# Design review: an antibody Fv against bacterial dUTPase

The target is bacterial deoxyuridine 5'-triphosphate nucleotidohydrolase.

Target sequence: MENFKVKLLREDARLPYKATAGAAAYDLYSANAEDIVLKPGEYAGVPSGIAIELPSERYVALVFSRSGHGVKHGVSLSNSVGVIDSDYRGEITVGLINHGHEPFTVSHGDRIAQLMIIELASLGMVESDELCDTERGAGGFGSTGR

Starting Fv, numbered sequentially along each chain: VH: QVQLVQSGAEVKKPGASVKVSCKASGYLKILAEIHWVRQAPGQGLEYMGWIILLLPGTNYAQKFQGRVTMTRDTSISTVYMEVRRLRSDDTAVYYCATEDMFEEVWGQGTLVTVSS VL: DIVMTQSPSSLSASVGDRVTITCRASQNIRNFLHWYQHEPGKAPKLLIYAASSLYGGVTSRFSGSGSGTDFTLTISTLQPEDFATYYCLQDQDRLETFGGGTKVDIK

The predicted pose of the binder on its target:
Amino acid sequence: MENFKVKLLREDARLPYKATAGAAAYDLYSANAEDIVLKPGEYAGVPSGIAIELPSERYVALVFSRSGHGVKHGVSLSNSVGVIDSDYRGEITVGLINHGHEPFTVSHGDRIAQLMIIELASLGMVESDELCDTERGAGGFGSTGR
Amino acid sequence: QVQLVQSGAEVKKPGASVKVSCKASGYLKILAEIHWVRQAPGQGLEYMGWIILLLPGTNYAQKFQGRVTMTRDTSISTVYMEVRRLRSDDTAVYYCATEDMFEEVWGQGTLVTVSS
Amino acid sequence: DIVMTQSPSSLSASVGDRVTITCRASQNIRNFLHWYQHEPGKAPKLLIYAASSLYGGVTSRFSGSGSGTDFTLTISTLQPEDFATYYCLQDQDRLETFGGGTKVDIK
Repeated sequence: MENFKVKLLREDARLPYKATAGAAAYDLYSANAEDIVLKPGEYAGVPSGIAIELPSERYVALVFSRSGHGVKHGVSLSNSVGVIDSDYRGEITVGLINHGHEPFTVSHGDRIAQLMIIELASLGMVESDELCDTERGAGGFGSTGR
Repeated sequence: QVQLVQSGAEVKKPGASVKVSCKASGYLKILAEIHWVRQAPGQGLEYMGWIILLLPGTNYAQKFQGRVTMTRDTSISTVYMEVRRLRSDDTAVYYCATEDMFEEVWGQGTLVTVSS
Repeated sequence: DIVMTQSPSSLSASVGDRVTITCRASQNIRNFLHWYQHEPGKAPKLLIYAASSLYGGVTSRFSGSGSGTDFTLTISTLQPEDFATYYCLQDQDRLETFGGGTKVDIK
């Protein structure tokens, strides 16, 4: 089994956690020393206190919003999905934004995001004037009504 | 708008197993969780755990570890919750629930009756 | 697990009464506390999220307060449709827990 490395950058940082070995994503925890209060409309970087090393450039790490922040608090990642390239060694910082109507507090050790490691396809890009037809064709969101 | 539709009521004998399905329609986020909750007659709501539909991921409440297995079939947008070695106190209405982008959504509930 | 203790377990009240239900968490859960209404034969219905925020479409007769470990759900003027069982739920943890419930009966 291939592994990736995690370095704790702060005394009380927590390792990412999976509930089961087969789970797609790890929980990420905050390592802020003081509470971070996001007023409605505010955003801030929340430190995770960790850095990672992926085994090779075949991999990328993605950071997603935590479940339970959206509907019940109006909070999401400020950059939608964070992308961590295989050569990044800095602290993982999670940008959170409050779209809600009440202040949201991030306390030390909170679950703030999810981390997923994926393997990248090795594909080249070629410009083309034409694309092959499919049953869906150019149909996108709602274009066929079906 | 996400909708959750559960399988129909079941009657089982003690010692058997039951597998309740929950089919999602509409758009789900890639890491969206489907939660399972039950209520036995005359009892409160009881949290059982969650499963991610689109990718691997499960977590079970301690009470249900070892007896409950949640699985998924992404080709039909369906999760399953199976309770093994059924006892009479497993008689309950079982609910699945999730959040879409804007709302909390519940399935209609599935009555499972365990009787000899 | 975080234990959620709800009281009272049941109460009887008349239409028009003010009803107060409490919930206590075994540890600090800040405002990761939600209130649900449950009627037999129906799915649970979210009323209040994040301790005090009214969920969309829910009547303003319902309100919530508290933070940390002690929380209150209030029904300002009880109506016939409000007899049901009410539950608090914490989701600070990945594995959520419900309170034991409070059954509200109309006299």

All structures and outcomes here are computed from predicted binding interfaces, not measured.

## Round 1

With light p.His34Leu + p.Tyr55Trp, predicted affinity is down against the starting design, the first reference. Light His34 originally packs against target Lys72, while light Tyr55 grazes target Val71. The variant cannot be placed reliably, so its contacts are unknown. Leucine may be a poor neighbour for the charged lysine, but either edit could be responsible.

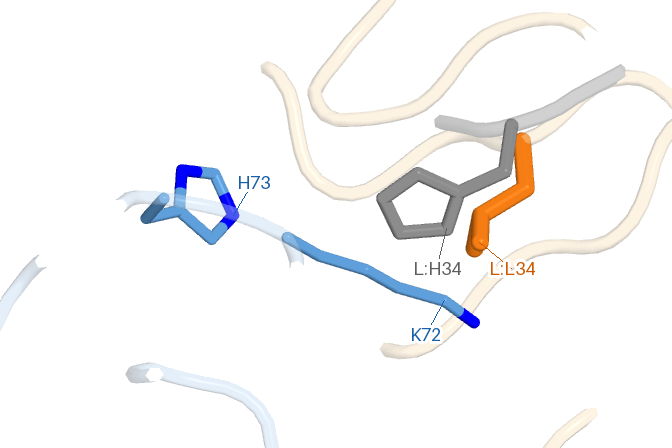
Light p.His34Leu is overlaid on the reference pose near target Lys72 and His73, with the old side chain gray, the new one orange and target residues blue. Throughout, dashed lines are the polar contacts of just the one model drawn; the description keeps to bonds found in a majority of the models.

## Round 2

The binder with heavy p.Asp100Asn + light p.Tyr49Pro is a stronger predicted hit than the reference. Heavy residue 100 stays at the fringe of target Val71, and light Pro49, in the framework, keeps the tyrosine's contact with target Lys72.

The gains lie nearby: light Ala50 now meets target His73, and light Asp91 forms a salt bridge with target Lys72, although light Arg94 loses its hydrogen bond to target Ser67. Removing the bulky ring may let the light chain settle against this target helix. Both edits enter the reference.

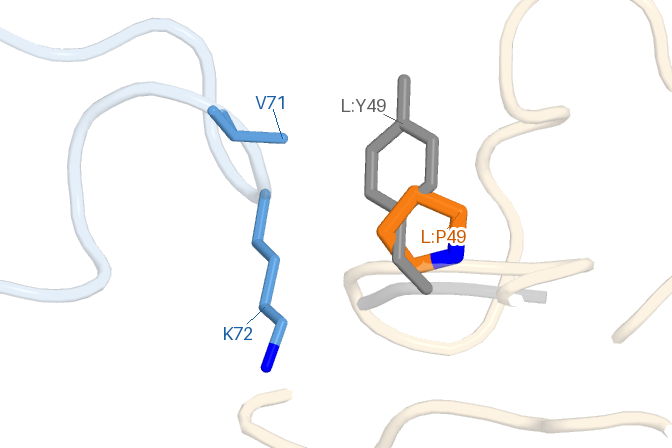
Light p.Tyr49Pro is shown with target Val71 and Lys72.

## Round 3

The heavy p.Glu99Arg + light p.Ser53Val variant is predicted to be a far worse binder than the reference. Heavy Glu99, in CDR-H3, rests against target Val71, whereas light Ser53 only skims target Glu102. No dependable pose emerges after the edits. A plausible cause is the charge reversal, which would put arginine near target Lys72.

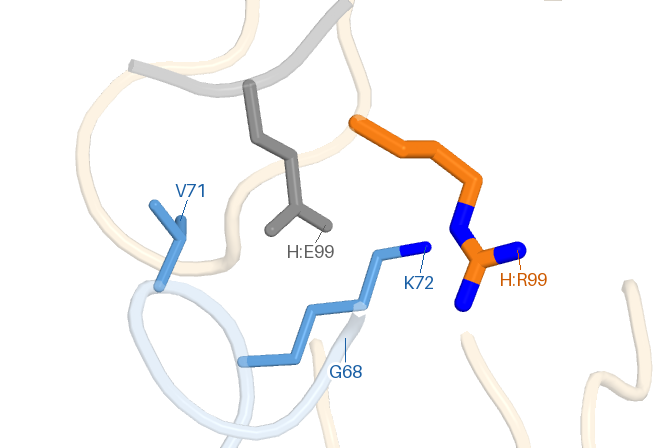
Heavy p.Glu99Arg is overlaid on the reference pose near target Gly68, Val71 and Lys72.

## Round 4

As far as predicted binding goes, light p.Gln92Asn + p.Arg94Phe is strongly detrimental. In CDR-L3, light residue 92 loses its backbone hydrogen bond to target Arg111. Light Phe94 still lies against target Asp27 and Arg111 but cannot reproduce the arginine's salt bridge to the aspartate. Losing these polar links apparently outweighs any relief from separating two positive charges.

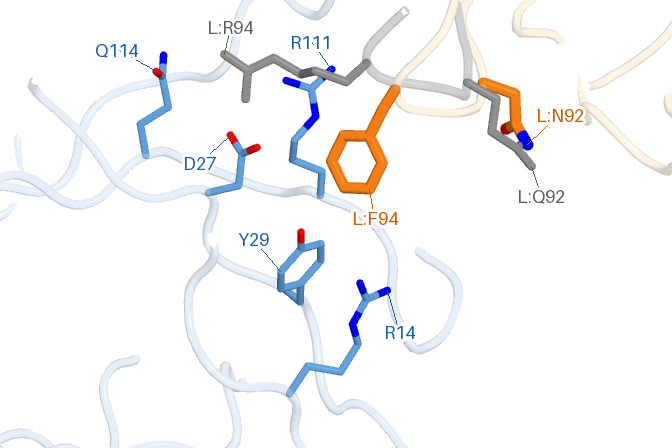
Light p.Gln92Asn + p.Arg94Phe is shown with target Arg14, Asp27, Tyr29, Arg111 and Gln114.

## Round 5

With light p.Arg30Asn + p.Phe32Trp, computed affinity falls below the reference. Light Arg30, in CDR-L1, hydrogen-bonds to target Ser107 and the Thr105 backbone and pairs with target Asp110. Asparagine keeps only the serine bond.

Light Trp32 retains contact with target His73 and Phe104 and spreads onto target Arg66, Gly68 and His69. The broader packing seems not to repay the loss of arginine's reach and charge.

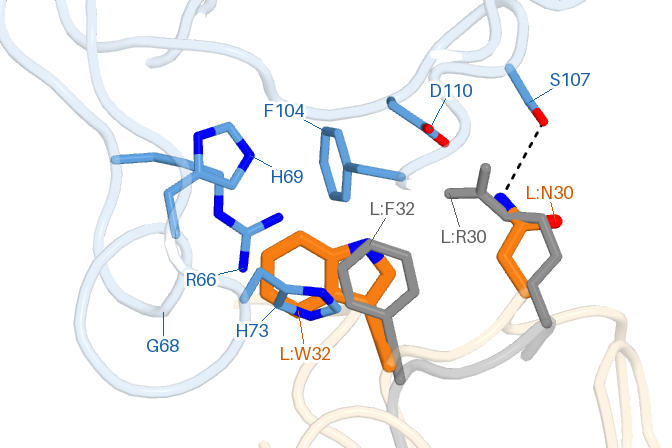
Light p.Arg30Asn + p.Phe32Trp is shown with target residues including His73, Phe104, Ser107 and Asp110.

## Round 6

The binder with heavy p.Phe102Pro + light p.Gln92Lys is modelled as a stronger hit than the reference. Heavy residue 102 remains marginal to target Val71, and light Lys92 preserves the backbone bond to target Arg111.

Heavy Glu99 gains a hydrogen bond to the target Gly68 backbone and heavy Met101 settles on target Val71, while light Phe32 leaves target Phe104. Proline may reshape CDR-H3, and lysine may suit nearby target Asp110, but their shares cannot be separated. Both carry forward.

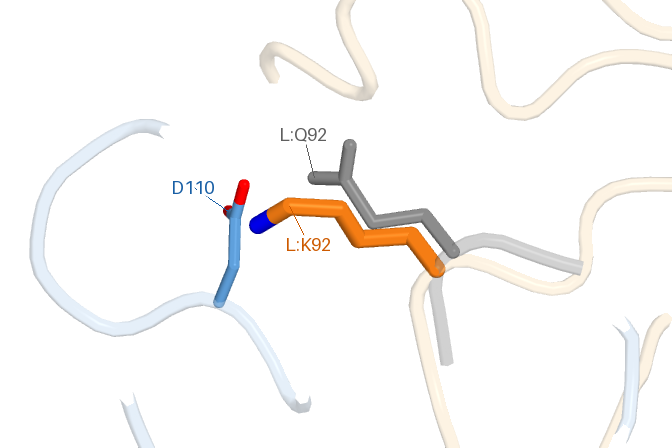
Light p.Gln92Lys is shown with target Asp110.

## Round 7

Against this target, the heavy p.Gly57Tyr + p.Glu104Phe variant is expected to bind far worse than the reference. Heavy Gly57 hardly reaches target Ala23, while heavy Glu104 forms a salt bridge with target Lys72. The variant's placement is uncertain. Phenylalanine cannot supply that charge pair, and tyrosine may crowd or strain CDR-H2.

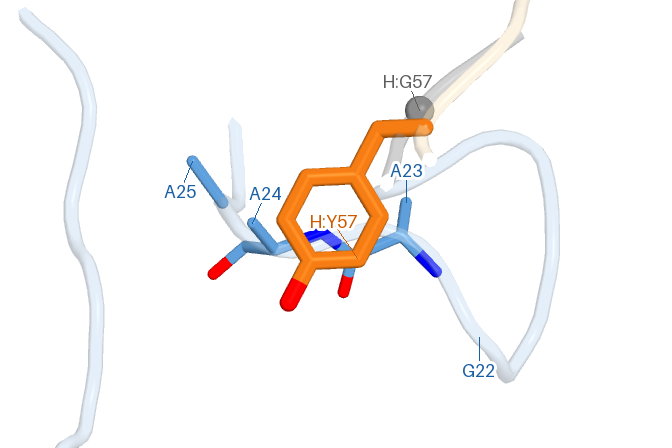
Heavy p.Gly57Tyr is overlaid on the reference pose near target Gly22, Ala23, Ala24 and Ala25.

## Round 8

For modelled binding, heavy p.Leu31Asp + light p.Asp93Asn is severely detrimental. Heavy Leu31 sits against target Ala25, Phe64 and Gln114, and light Asp93 makes a backbone hydrogen bond to target Arg111. No trustworthy pose shows what replaces these contacts. Putting a carboxylate on a largely nonpolar patch is the likelier problem, since asparagine could still make a backbone bond.

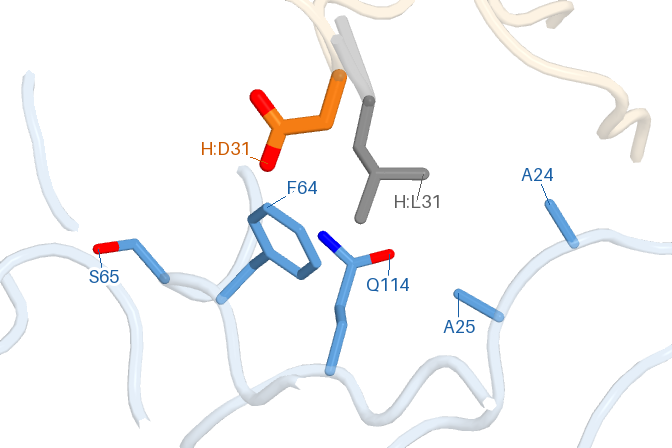
Heavy p.Leu31Asp is overlaid on the reference pose near target residues including Ala25, Phe64 and Gln114.

## Round 9

With heavy p.Met101Phe + light p.Asn31Asp, predicted affinity is about flat, and the reference stands. Heavy Phe101 covers target Gly70 and Val71 as methionine does, and light residue 31 stays peripheral to target His73. Either hydrophobic side chain appears adequate on this part of the helix.

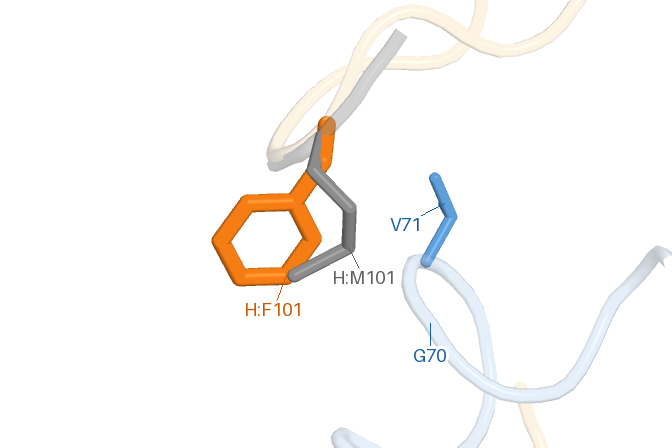
Heavy p.Met101Phe is shown with target Gly70 and Val71.

## Round 10

The binder with light p.Leu89Tyr + p.Asp93Glu is a stronger predicted hit and becomes the reference. Light Leu89 grazes target Lys72, whereas the tyrosine has no consistent target contact. Light residue 93 trades its backbone bond to target Arg111 for glancing contact with target Arg14 and Arg111.

Light Phe32 regains target Phe104, but light Asp91 loses its bridge to target Lys72, and light Lys92 its backbone bond to target Arg111. These contacts do not explain the improvement.

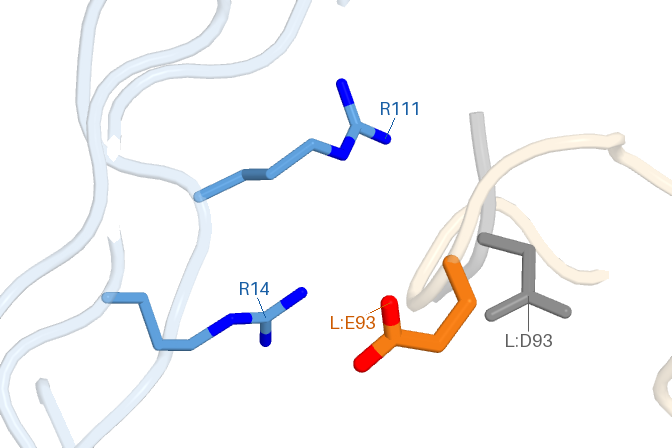
Light p.Asp93Glu is shown with target Arg14 and Arg111.

## Round 11

The heavy p.Met101Lys + light p.His34Thr variant is computed to be about as good a binder as the reference, which is retained. Heavy Lys101 keeps target Gly70 but gives up Val71, and light Thr34 still meets target Lys72. Heavy Glu99 exchanges a salt bridge with that lysine for a bond to the target Val71 backbone, while light Tyr36 gains a hydrogen bond to the lysine. The exchanges may roughly cancel.

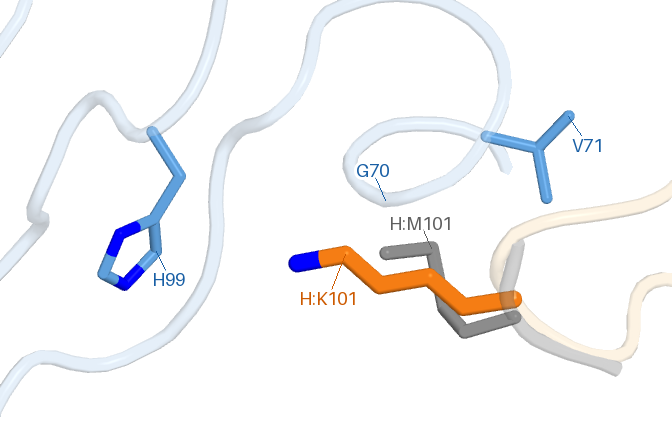
Heavy p.Met101Lys is shown with target Gly70, Val71 and His99.

## Round 12

As far as predicted binding goes, light p.His34Thr + p.Tyr89Leu is detrimental. Light Thr34 maintains contact with target Lys72, which the restored leucine just brushes. That lysine regains light Asp91 but loses its salt bridges to both heavy Glu99 and Glu104. Because the threonine is tolerated in round 11, suspicion falls on removing light Tyr89, which may support the site indirectly.

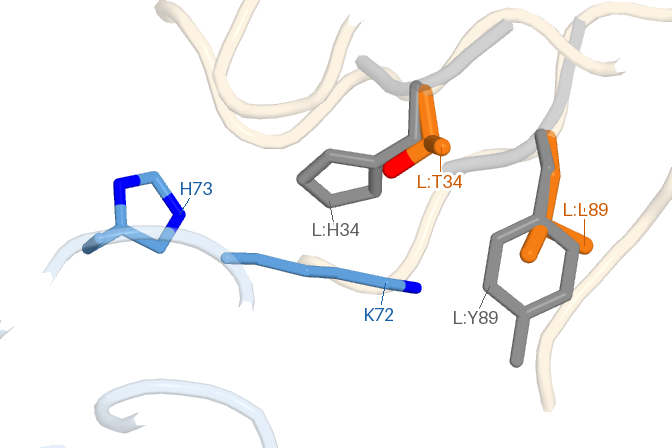
Light p.His34Thr + p.Tyr89Leu is shown with target Lys72 and His73.

## Round 13

With heavy p.Met101Lys + light p.Arg94His, modelled affinity is down against the reference. Heavy Lys101 again lets go of target Val71. Light His94 lies against target Tyr17 and Ala19, abandoning the salt bridge to target Asp27. Heavy Ile30 and Leu31 also lose some of their original packing. As the lysine edit is tolerated in round 11, the histidine is the likelier cause.

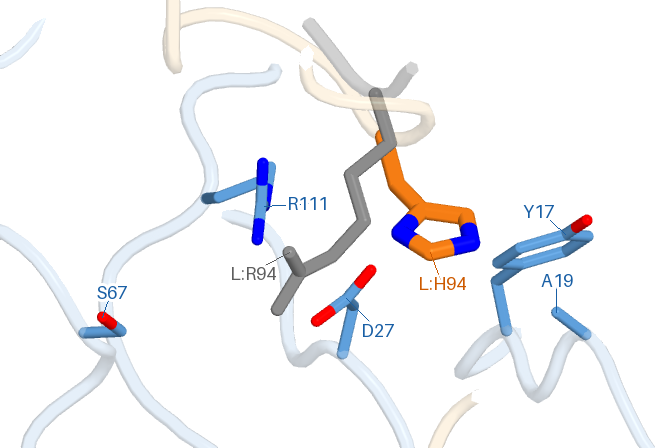
Light p.Arg94His is shown with target Tyr17, Ala19, Asp27, Ser67 and Arg111.

## Round 14

The heavy p.Pro102Phe + light p.Arg94His variant is a worse predicted binder than the reference. Heavy residue 102 still only skims target Val71, but heavy Met101 loses its packing there, reversing a gain from round 6. Light His94 now hydrogen-bonds to target Asp27 and Arg111 and touches target Tyr17. Those bonds may be a poor substitute for arginine's salt bridge, though the proline's removal could also contribute.

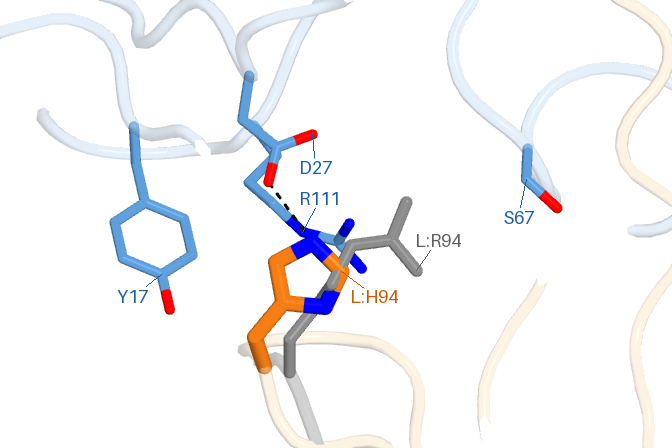
Light p.Arg94His is shown with target Tyr17, Asp27, Ser67 and Arg111.

## Round 15

For computed binding, light p.Arg30Gln + p.Tyr89Leu is strongly detrimental. Light Gln30 holds the target Thr105 backbone but loses target Ser107 and Asp110. Light Leu89 again grazes target Lys72, which gains a bond from light Tyr36 and loses its bridge to heavy Glu99. Together with rounds 5 and 12, this suggests that both edits carry a cost.

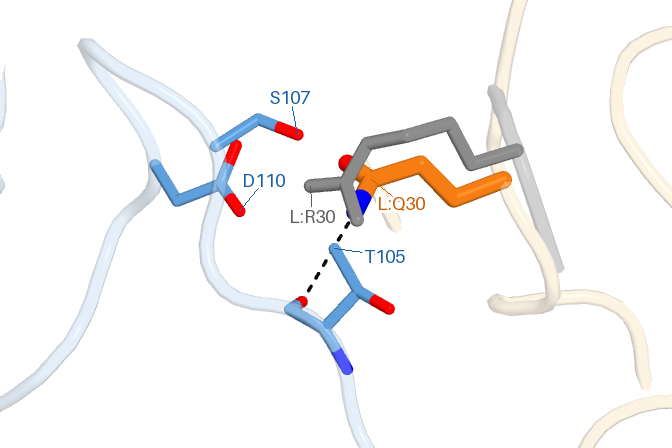
Light p.Arg30Gln is shown with target Thr105, Ser107 and Asp110.

## Resulting design

The best design is the reference from round 10, which has a confidently modelled interface and is predicted to bind far better than the start. It carries heavy p.Asp100Asn + p.Phe102Pro and light p.Tyr49Pro + p.Leu89Tyr + p.Gln92Lys + p.Asp93Glu.

Final Fv: VH: QVQLVQSGAEVKKPGASVKVSCKASGYLKILAEIHWVRQAPGQGLEYMGWIILLLPGTNYAQKFQGRVTMTRDTSISTVYMEVRRLRSDDTAVYYCATENMPEEVWGQGTLVTVSS VL: DIVMTQSPSSLSASVGDRVTITCRASQNIRNFLHWYQHEPGKAPKLLIPAASSLYGGVTSRFSGSGSGTDFTLTISTLQPEDFATYYCYQDKERLETFGGGTKVDIK

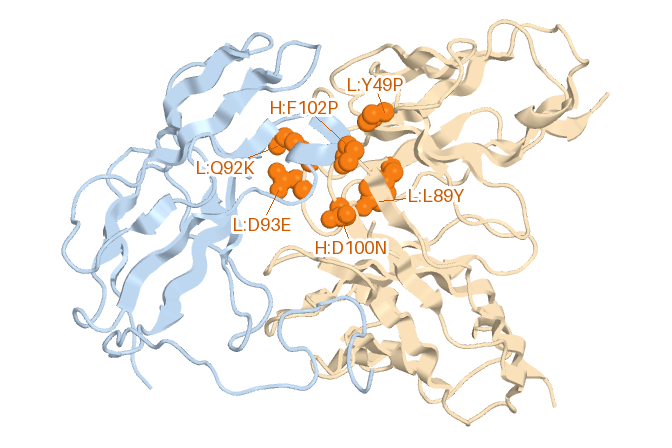
The final complex shows the target in pale blue, the binder in pale orange and side chains that differ from the start as orange spheres.

## What this target wants

The predictions favor complementary charges at three sites, although paired edits make each residue's role an inference. Target Lys72 takes acidic partners at heavy Glu99 and Glu104. Target Asp110 takes long, basic side chains at light Arg30 and Lys92. Target Asp27 pairs with light Arg94, despite nearby target Arg111. Light Asp91 adds a salt bridge to target Arg66, and heavy Glu33 a hydrogen bond to target Ser67.

They also favor nonpolar packing: heavy Ile30 and Leu31 on target Phe64, heavy Leu55 on target Ala24 and Met116, and light Phe32 on target His73 and Phe104. Heavy Pro102, light Pro49 and light Tyr89 accompany improvements and may help by positioning their neighbours. Heavy position 101 appears permissive, accepting methionine, phenylalanine or lysine in the designs that hold level.

The predictions argue against neutralizing light Arg30 or Arg94, reversing or removing the charges at heavy Glu99 and Glu104, and placing an acid at heavy position 31. Extra aromatic bulk does not appear to compensate for those lost salt bridges.